The starting design was a helical minibinder of 92 residues that lay with its fourth helix across a mostly loop-built surface of the target, leucine-rich melanocyte differentiation-associated protein-like. All structures and binding effects described here were computed, and none was measured.

Target sequence: MFPSLVFGEGIVPQISLAYNELTEIPADFHKHQDSLEILDLSHNKISSLLPLMDFKRLNTLILDNNGLTSHVKFPPLPSLHTLWVNHNNITNLSVFIETVAKCFPNLRFLSMMNNEAAPSYFNGGTVPQYLDYRQYVISRLAKLETLDDRPISKDQREEAERIYGRRQSEDNKGKKKKSSRKKSAQHMENRR

Starting binder sequence: MSKEFKPAKEELIELFGKDAGALALLLELLDLILEKEENGEKASKEEREEFFNAAEELKEGIKNGDFKLSDEQSEEAEFILDDIAFEIKDLQ

The predicted pose of the binder on its target:
């Protein structure tokens, strides 16, 4: 039995399906697609979020404790501003963050603590590793205001964009060089 | 609750010194919260708020120069404090 949406109390439309051993979003859940703003799917075994494709008002998605991997599939959700994926199995930072950047262009709050891809004191991460992780994520998520419950200052964003803007420029030079060599037939810009 | 907090506490004592009042409160509340969790209990809202306030007081002290910390030590202290605070918040 799923919790009903609650209206008339100043409460936004929200549903929690936490702790239900779900492997997929229930098939009849599409009935909420035009109204639901907050969805809690924590403590399940969800592997694909593609059924949320038409949830145009969804602004908050909680996926803690789902065993998600770096290759999790999300639909585009331009209204999403809050994503929690703590306690998952995300191991490849760039794969995951590229997906998040593509699918959630307006994301303001991300929490991904307790994943191997997010260095912390408790998983053996060092301060330099943590700072590089934080700068990378900030540089890829243009509207992010808070990462792992730690606000992003203007100075932090400027430094992250300086560091990863330079690295991105260097990578593009390498790709253009390789692409030009491999694609002497003039389709270099389309290869990637 | 398999996280090992003892090394983090020892590092914080080395960084701040045992006489920092906010550190003493932080460590006392940390022990209280972890003991309750081990017994299947939950710390009160007030105990959690006091813990987070102590952590923020320490971080503000770092920013204000209240402690004799190098830049590297300040970064390490904040790293440990932030991660402990997240884990305590996660227990809710």
């Amino acid at each position: 039995m799923f919790p009903s949406l609650v209206f008339g109390e100043g409460i936004v439309p929200q549903i929690s399906l936490a702790y239900n051993e779900l492997t997929e979003i229930p098939a009849d859940f599409h009935k909420h697609q035009d109204s639901l703003e907050i969805l809690d799917l924590s403590h399940n075994k969800i592997s694909s979020l593609l059924p949320l494709m038409d949830f145009k008002r969804l602004n908050t998605l909680i996926l803690d404790n789902n065993g998600l991997t770096s290759h999790v599939k999300f639909p585009p959700l331009p209204s999403l501003h809050t994503l929690w994926v703590n306690h998952n199995n995300i191991t490849n930072l760039s794969v995951f963050i590229e997906t998040v950047a593509k699918c959630f262009p307006n994301l303001r709050f991300l929490s991904m603590m307790n994943n191997e891809a997010a260095p912390s004191y408790f998983n053996g991460g060092t301060v330099p590793q943590y700072l590089d992780y934080r700068q990378y994520v900030i540089s890829r998520l243009a509207k992010l205001e808070t990462l792992d419950d730690r606000p992003i200052s203007k100075d932090q964003r400027e430094e992250a964009e300086r560091i990863y803007g330079r690295r991105q420029s260097e990578d593009n030079k390498g790709k253009k060089k390789k692409s030009s060599r491999k694609k002497s037939a003039q389709h270099m810009e389309n290869r990637r | 609750m398999s996280k090992e907090f003892k090394p983090a506490k020892e590092e914080l004592i080395e960084l701040f010194g045992k006489d920092a009042g906010a550190l003493a409160l932080l460590l006392e509340l940390l022990d209280l919260i972890l003991e309750k969790e081990e017994n299947g209990e939950k710390a009160s809202k007030e105990e959690r708020e006091e813990f987070f306030n102590a952590a923020e007081e320490l971080k503000e002290g770092i920013k204000n120069g209240d402690f004799k910390l190098s830049d590297e030590q300040s970064e390490e202290a904040e790293f440990i404090l932030d991660d402990i605070a997240f884990e305590i918040k996660d227990l809710q």

Binder helices 1 and 4 closed around target Y121 and F122. Along helix 4, F79 nestled between target S120, Y121, G125, T126, V127 and Y130, and F86 rested on target M113. Near the end of that helix, K89 paired with target D149 and D90 hydrogen-bonded to target H87.

The first mutant was E4→K/F67→Y/D83→S. E4 in helix 1 had grazed target F122, and loop residue F67 had made no lasting target contact. D83 in helix 4 had lain against target S120, Y121 and F122, bonding to the Y121 backbone and forming a salt bridge with target R150. According to the structural model, the mutations increased binding, and this mutant became the incumbent, the base for further changes. K4 settled on target F122, and S83 kept the backbone bond, while target R150 paired with binder E56 and D82. Serine may have suited a tight site beside aromatic rings better than a charged group, although no mutation could be credited alone.

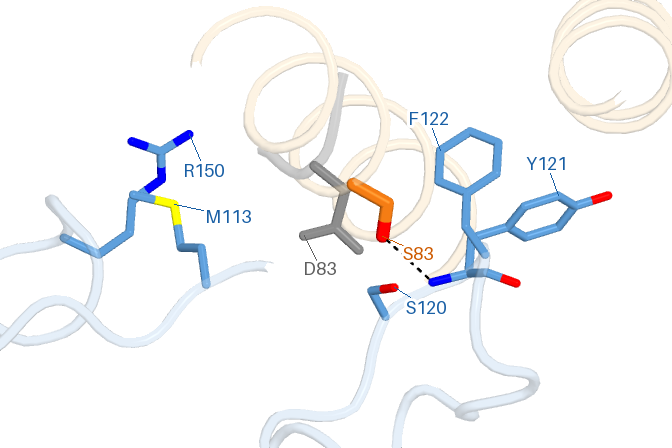
Close-up of D83→S with target M113, S120, Y121, F122 and R150, showing the old side chain in gray, the new one in orange and target residues in blue. Throughout, dashed lines are the polar contacts of just the one model drawn; some don't hold up in repeat predictions, and the text doesn't count them.

In E75→M/Q92→K, the old residues had only brushed the target, E75 of helix 4 at target V127 and the terminal Q92 at target Y19. Predicted affinity turned out essentially unchanged, and the incumbent stayed. M75 leaned on target V127, while K92 found no steady partner. The added nonpolar contact was probably too peripheral to matter.

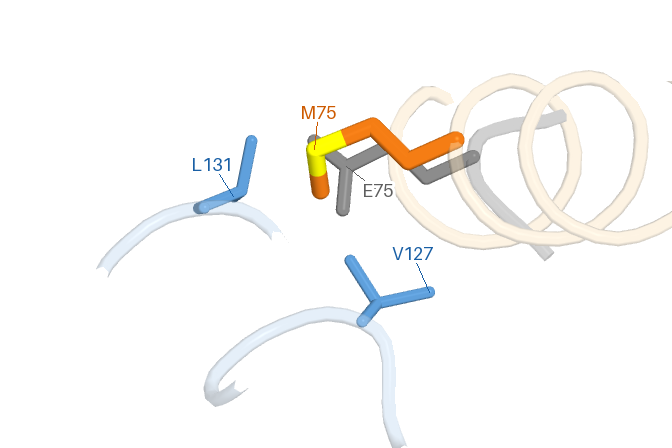
Close-up of E75→M with target V127 and L131.

E56→G/D82→E/E87→D altered both salt-bridge partners of target R150, along with E87, which had rested on target F122. The computed effect on binding was unfavorable, and the mutant was dropped. E82 and D87 kept those partners, but G56 lost its bridge. Glycine may have loosened helix 3, or the acids may have fitted less well at their new lengths.

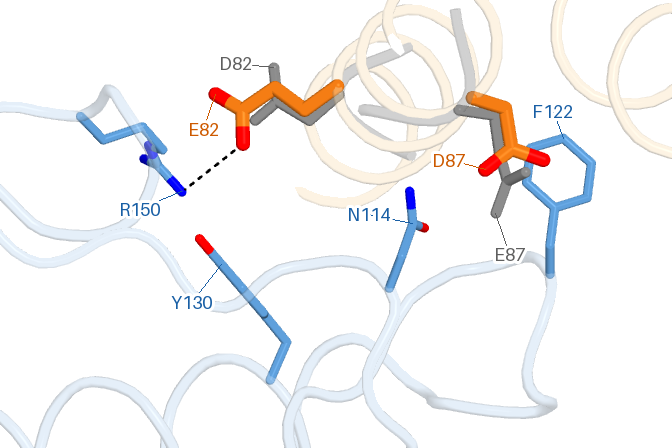
Close-up of D82→E/E87→D with target N114, F122, Y130 and R150.

Next came P7→W/E11→L/F86→L. In helix 1, P7 had skimmed target Y121 and E11 had hydrogen-bonded to it, while F86 had covered target M113 and made a backbone hydrogen bond with target N114. In the model, binding decreased sharply, and the incumbent stood. No reliable pose emerged, so contacts could not explain the loss. Added bulk at position 7 and removal of the ring at 86 were both plausible causes.

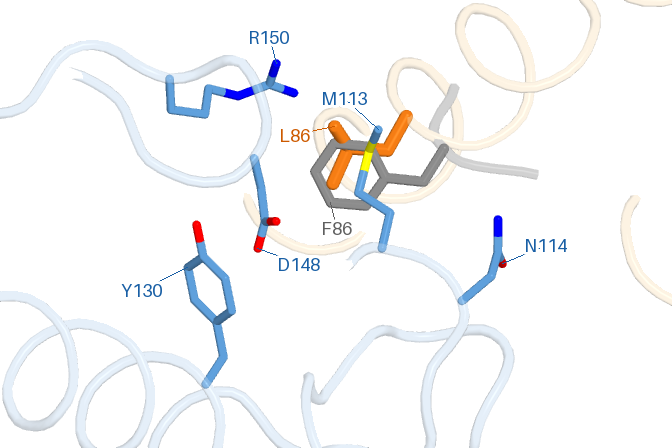
Close-up of F86→L with target M113, N114, Y130, D148 and R150.

E75→Y/D90→A replaced the glutamate near target V127 and the aspartate that had bonded to target H87 and touched target N114. Modelled affinity came out about the same, and neither mutation was kept. Y75 reached target L131, and A90 still touched target H87 without bonding to it. A new hydrogen bond from binder E87 to target N114 may have compensated.

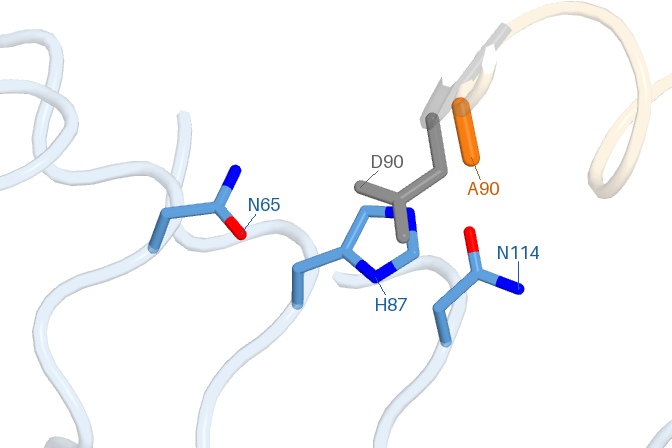
Close-up of D90→A with target N65, H87 and N114.

In E11→Y/I84→L/D90→S, E11 and D90 had bonded to target Y121 and H87 respectively, and I84 had pressed on target F122. The predicted effect was negligible, leaving the incumbent in place. Y11 lost steady contact, L84 stayed on target F122, and S90 bonded to target N114. The E56 bridge to target R150 also disappeared, suggesting that these polar contacts were replaceable.

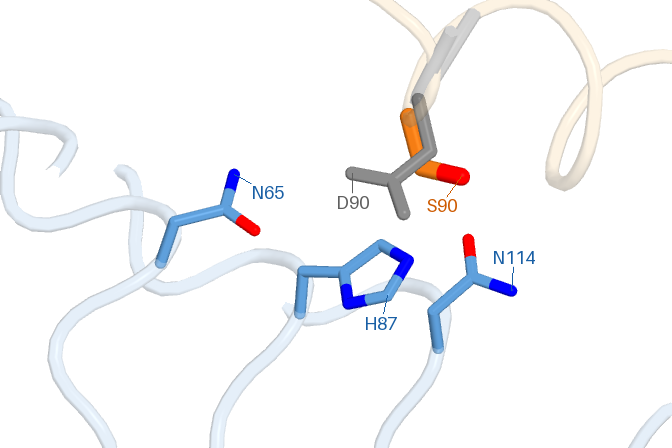
Close-up of D90→S with target N65, H87 and N114.

F79→I/I84→M/F86→Y changed the nonpolar face of helix 4, where F79 had filled the hollow between target Y121 and Y130, I84 had met target F122, and F86 had met target M113. The model showed a large decrease in binding, and the mutant was discarded. It had no dependable pose to inspect. Isoleucine may have filled the hollow poorly, or the added hydroxyl at 86 may have lacked room.

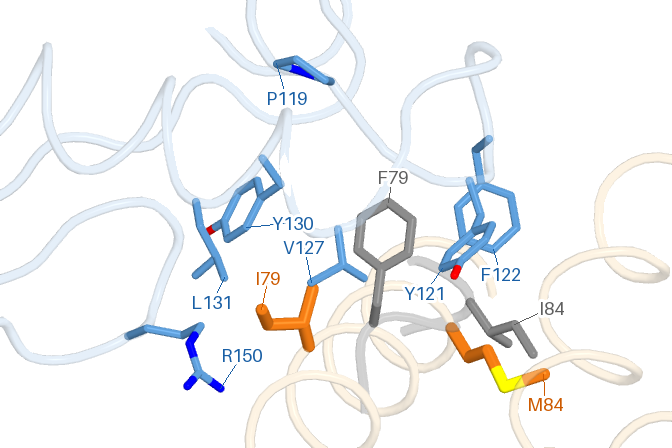
Close-up of F79→I/I84→M with target residues including Y121, F122, V127 and Y130.

Before A8→M/D82→Q/F86→S, A8 of helix 1 had sat against target Y121 and F122, D82 had paired with target R150, and F86 had covered target M113. Expected affinity turned out far lower, so the incumbent remained. M8 held target Y121 but not F122, and Q82 traded the salt bridge for a bond to the target D148 backbone. S86 kept the old partners with a much smaller side chain. Lost charge pairing, reduced burial and crowding at position 8 could each have contributed.

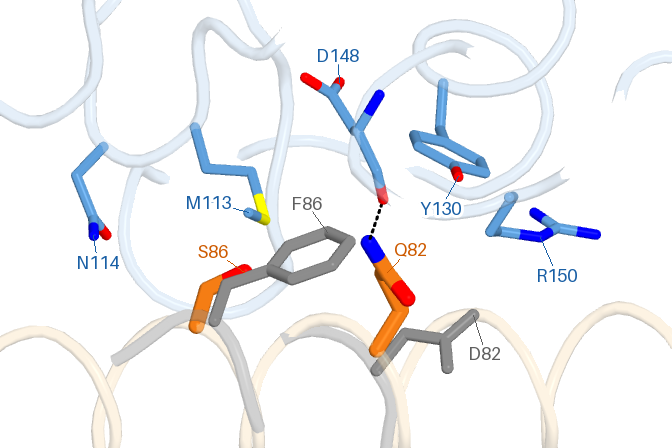
Close-up of D82→Q/F86→S with target M113, N114, Y130, D148 and R150.

I84→M/Q92→Y changed one residue lying on target F122 and another just reaching target Y19. The computed effect was roughly neutral, and the pair was not adopted. Both contacts persisted, so position 84 appeared to accept various aliphatic side chains. This pointed to F79→I or F86→Y as the likelier source of the earlier loss involving M84.

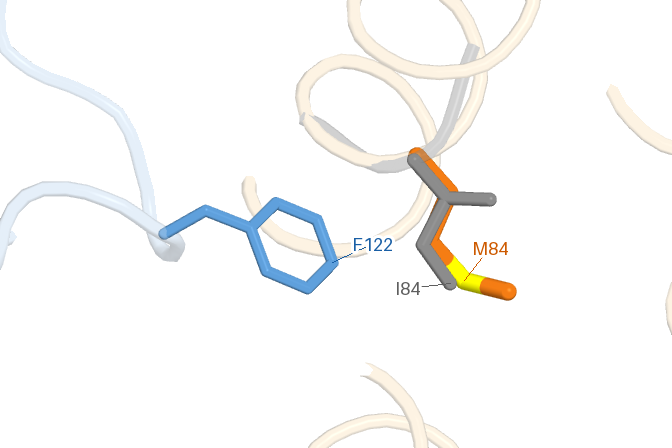
Close-up of I84→M with target F122.

In E75→D/K89→R, E75 had grazed target V127, and K89 had bridged to target D149 while lying near the like charge of target R150. According to the model, binding was largely unaffected, and the incumbent stayed. D75 brushed target V127 and L131, and R89 kept the bridge without the close approach to R150. Either positive side chain seemed adequate.

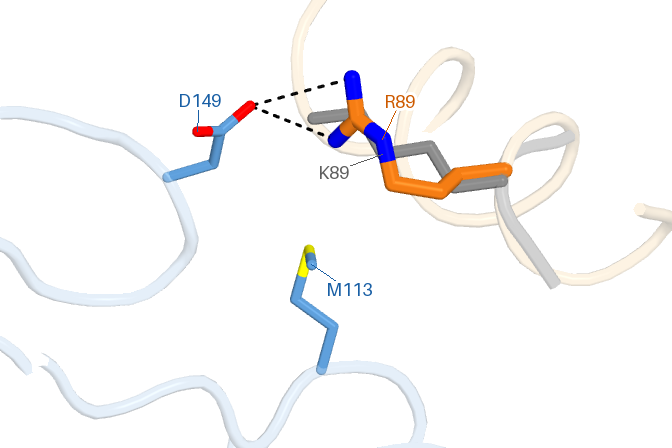
Close-up of K89→R with target M113 and D149.

L32→N/E76→Q involved a helix 2 leucine without steady target contact and a helix 4 glutamate that had skimmed target V127. Predicted affinity turned out higher, and this mutant became the incumbent. N32 stayed off the interface, Q76 lightly touched target Y121 and V127, and binder K89 gained contact with target M113. These small shifts did not clearly explain the gain, though removing a charge beside a nonpolar patch may have helped.

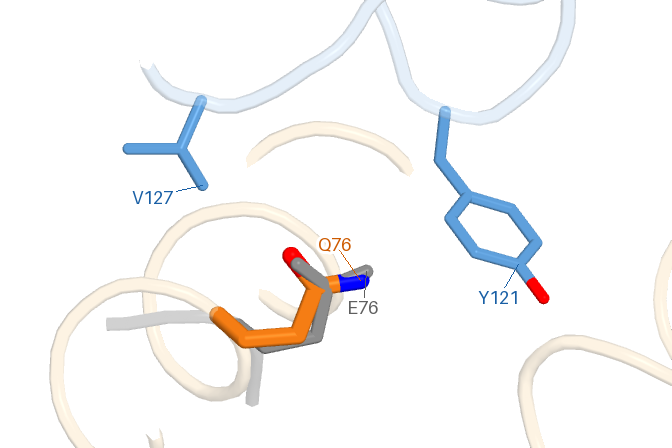
Close-up of E76→Q with target Y121 and V127.

P7→Q/D82→Y/E87→Q was made on this new incumbent, where P7 had a backbone hydrogen bond with target Y121, D82 paired with target R150, and E87 lay on target F122. The modelled effect on binding was unfavorable, and the mutant was set aside. Q7 kept its bond, and Q87 added one to target N114. Y82 spread over target M113, Y130 and R150 and bonded to the target D148 backbone, which apparently did not make up for the lost salt bridge.

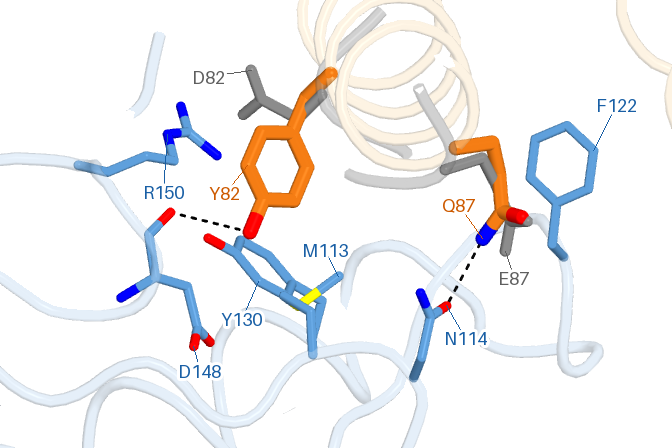
Close-up of D82→Y/E87→Q with target M113, N114, F122, Y130, D148 and R150.

P7→Q/E75→A replaced the same proline beside target Y121 and the glutamate that by then rested on target V127. In the model, binding stayed about level, and neither change was retained. Q7 only grazed target Y121, while A75 still met target V127. Neither original side chain seemed essential, which made Q7 an unlikely cause of the preceding loss.

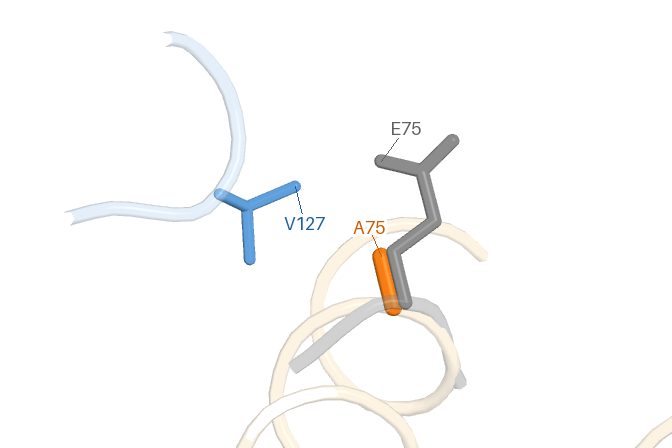
Close-up of E75→A with target V127.

In E75→L/F86→H/E87→M, E75 had touched target V127, F86 target M113, N114 and D148, and E87 target F122. Computed affinity was practically unchanged, and the incumbent held. L75 and M87 kept their partners, and H86 retained both the target M113 contact and the backbone bond with N114. Since leucine, tyrosine and serine at 86 had all accompanied large predicted losses, a compact flat ring may have been what fitted there.

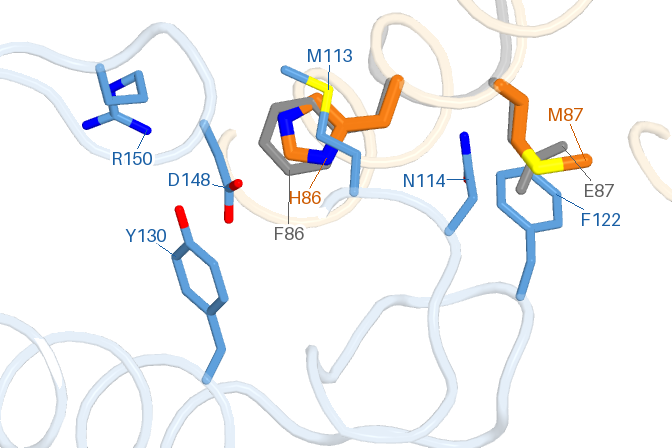
Close-up of F86→H/E87→M with target residues including M113, N114, F122 and D148.

E37→A/D82→Y changed a helix 2 residue with no lasting target contact and the aspartate paired with target R150. The predicted effect was unfavorable, and the mutant was dropped. A37 remained off the interface, and Y82 again covered target M113, Y130 and R150 without a salt bridge. Seeing this with different companion mutations strengthened the inference that position 82 preferred aspartate.

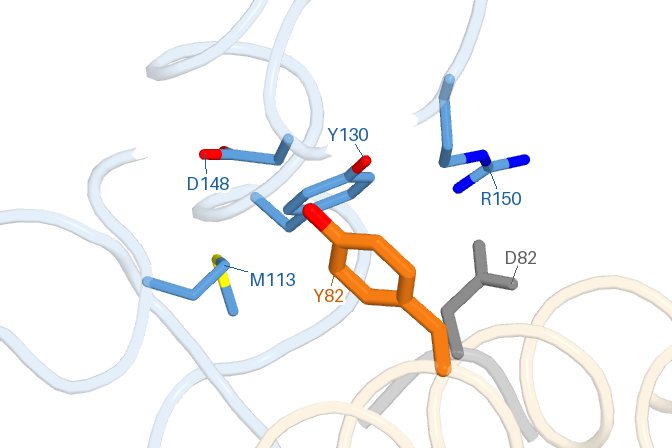
Close-up of D82→Y with target M113, Y130, D148 and R150.

Before P7→E/S83→H/Q92→E, P7 and S83 had both hydrogen-bonded with target Y121, S83 had also touched target F122, and Q92 had brushed target Y19. According to the model, the mutations decreased binding, so the incumbent stayed. E7 only skimmed target Y121, and E92 had no steady partner. H83 contacted target M113, S120, Y121, F122 and Y130 but lost the backbone bond, and binder F86 lost its bond with target N114. The larger ring may have wedged helix 4 out of position.

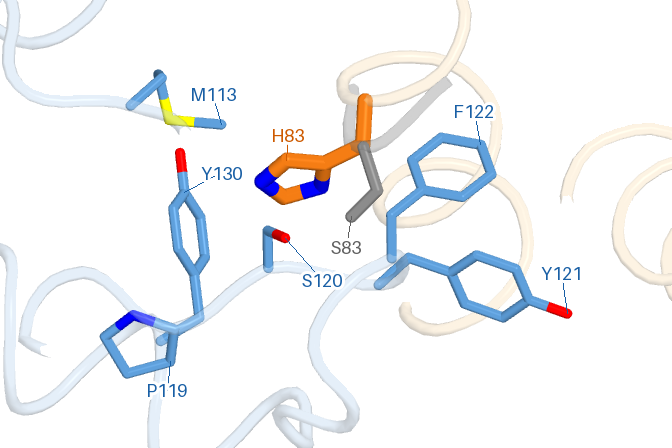
Close-up of S83→H with target M113, P119, S120, Y121, F122 and Y130.

E75→N/S83→K/E87→Q replaced helix 4 residues that had rested on target V127, Y121 and F122. Predicted affinity turned out far lower, and the mutant was rejected. The binder took a different pose, in which none of the new residues held steady contact. Lysine was the likeliest cause, since it put a long, positive side chain into a tight site near target R150.

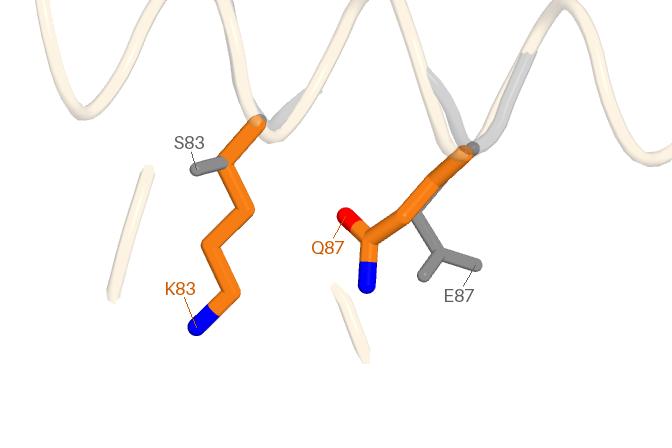
Close-up of S83→K/E87→Q, with the incumbent laid onto the mutant's pose and no target residues drawn.

The best design overall carried E4→K/L32→N/F67→Y/E76→Q/D83→S. It was predicted to bind better than the starting design, and its interface was modelled with confidence.

Final binder sequence: MSKKFKPAKEELIELFGKDAGALALLLELLDNILEKEENGEKASKEEREEFFNAAEELKEGIKNGDYKLSDEQSEQAEFILDSIAFEIKDLQ

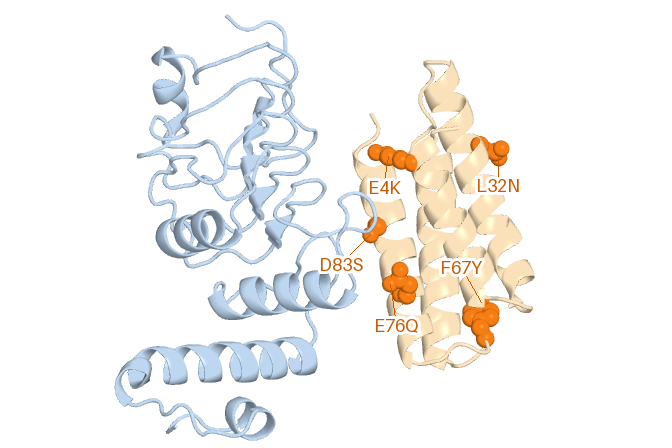
The whole final complex, with the target in pale blue, the binder in pale orange and side chains that differ from the start as orange spheres.

The predictions favored a binder that enclosed target Y121 and F122, with A8 on helix 1 and an aliphatic residue at 84, supported by the unvaried F5 and I80. Helix 4 appeared to carry the interface through phenylalanine at 79, aspartate at 82 against target R150, a small serine at 83 bonding to the target Y121 backbone, and phenylalanine or histidine at 86 over target M113. Lysine or arginine served at 89 opposite target D149, and Q76 was favored together with N32. Binder positions 75, 90 and 92 tolerated varied side chains without gain.

These preferences were all inferred from combined mutations. Within that limit, the predictions argued against bulky or positive residues at 83, against replacing D82 even where contact grew, and against giving up the ring at 79 or 86.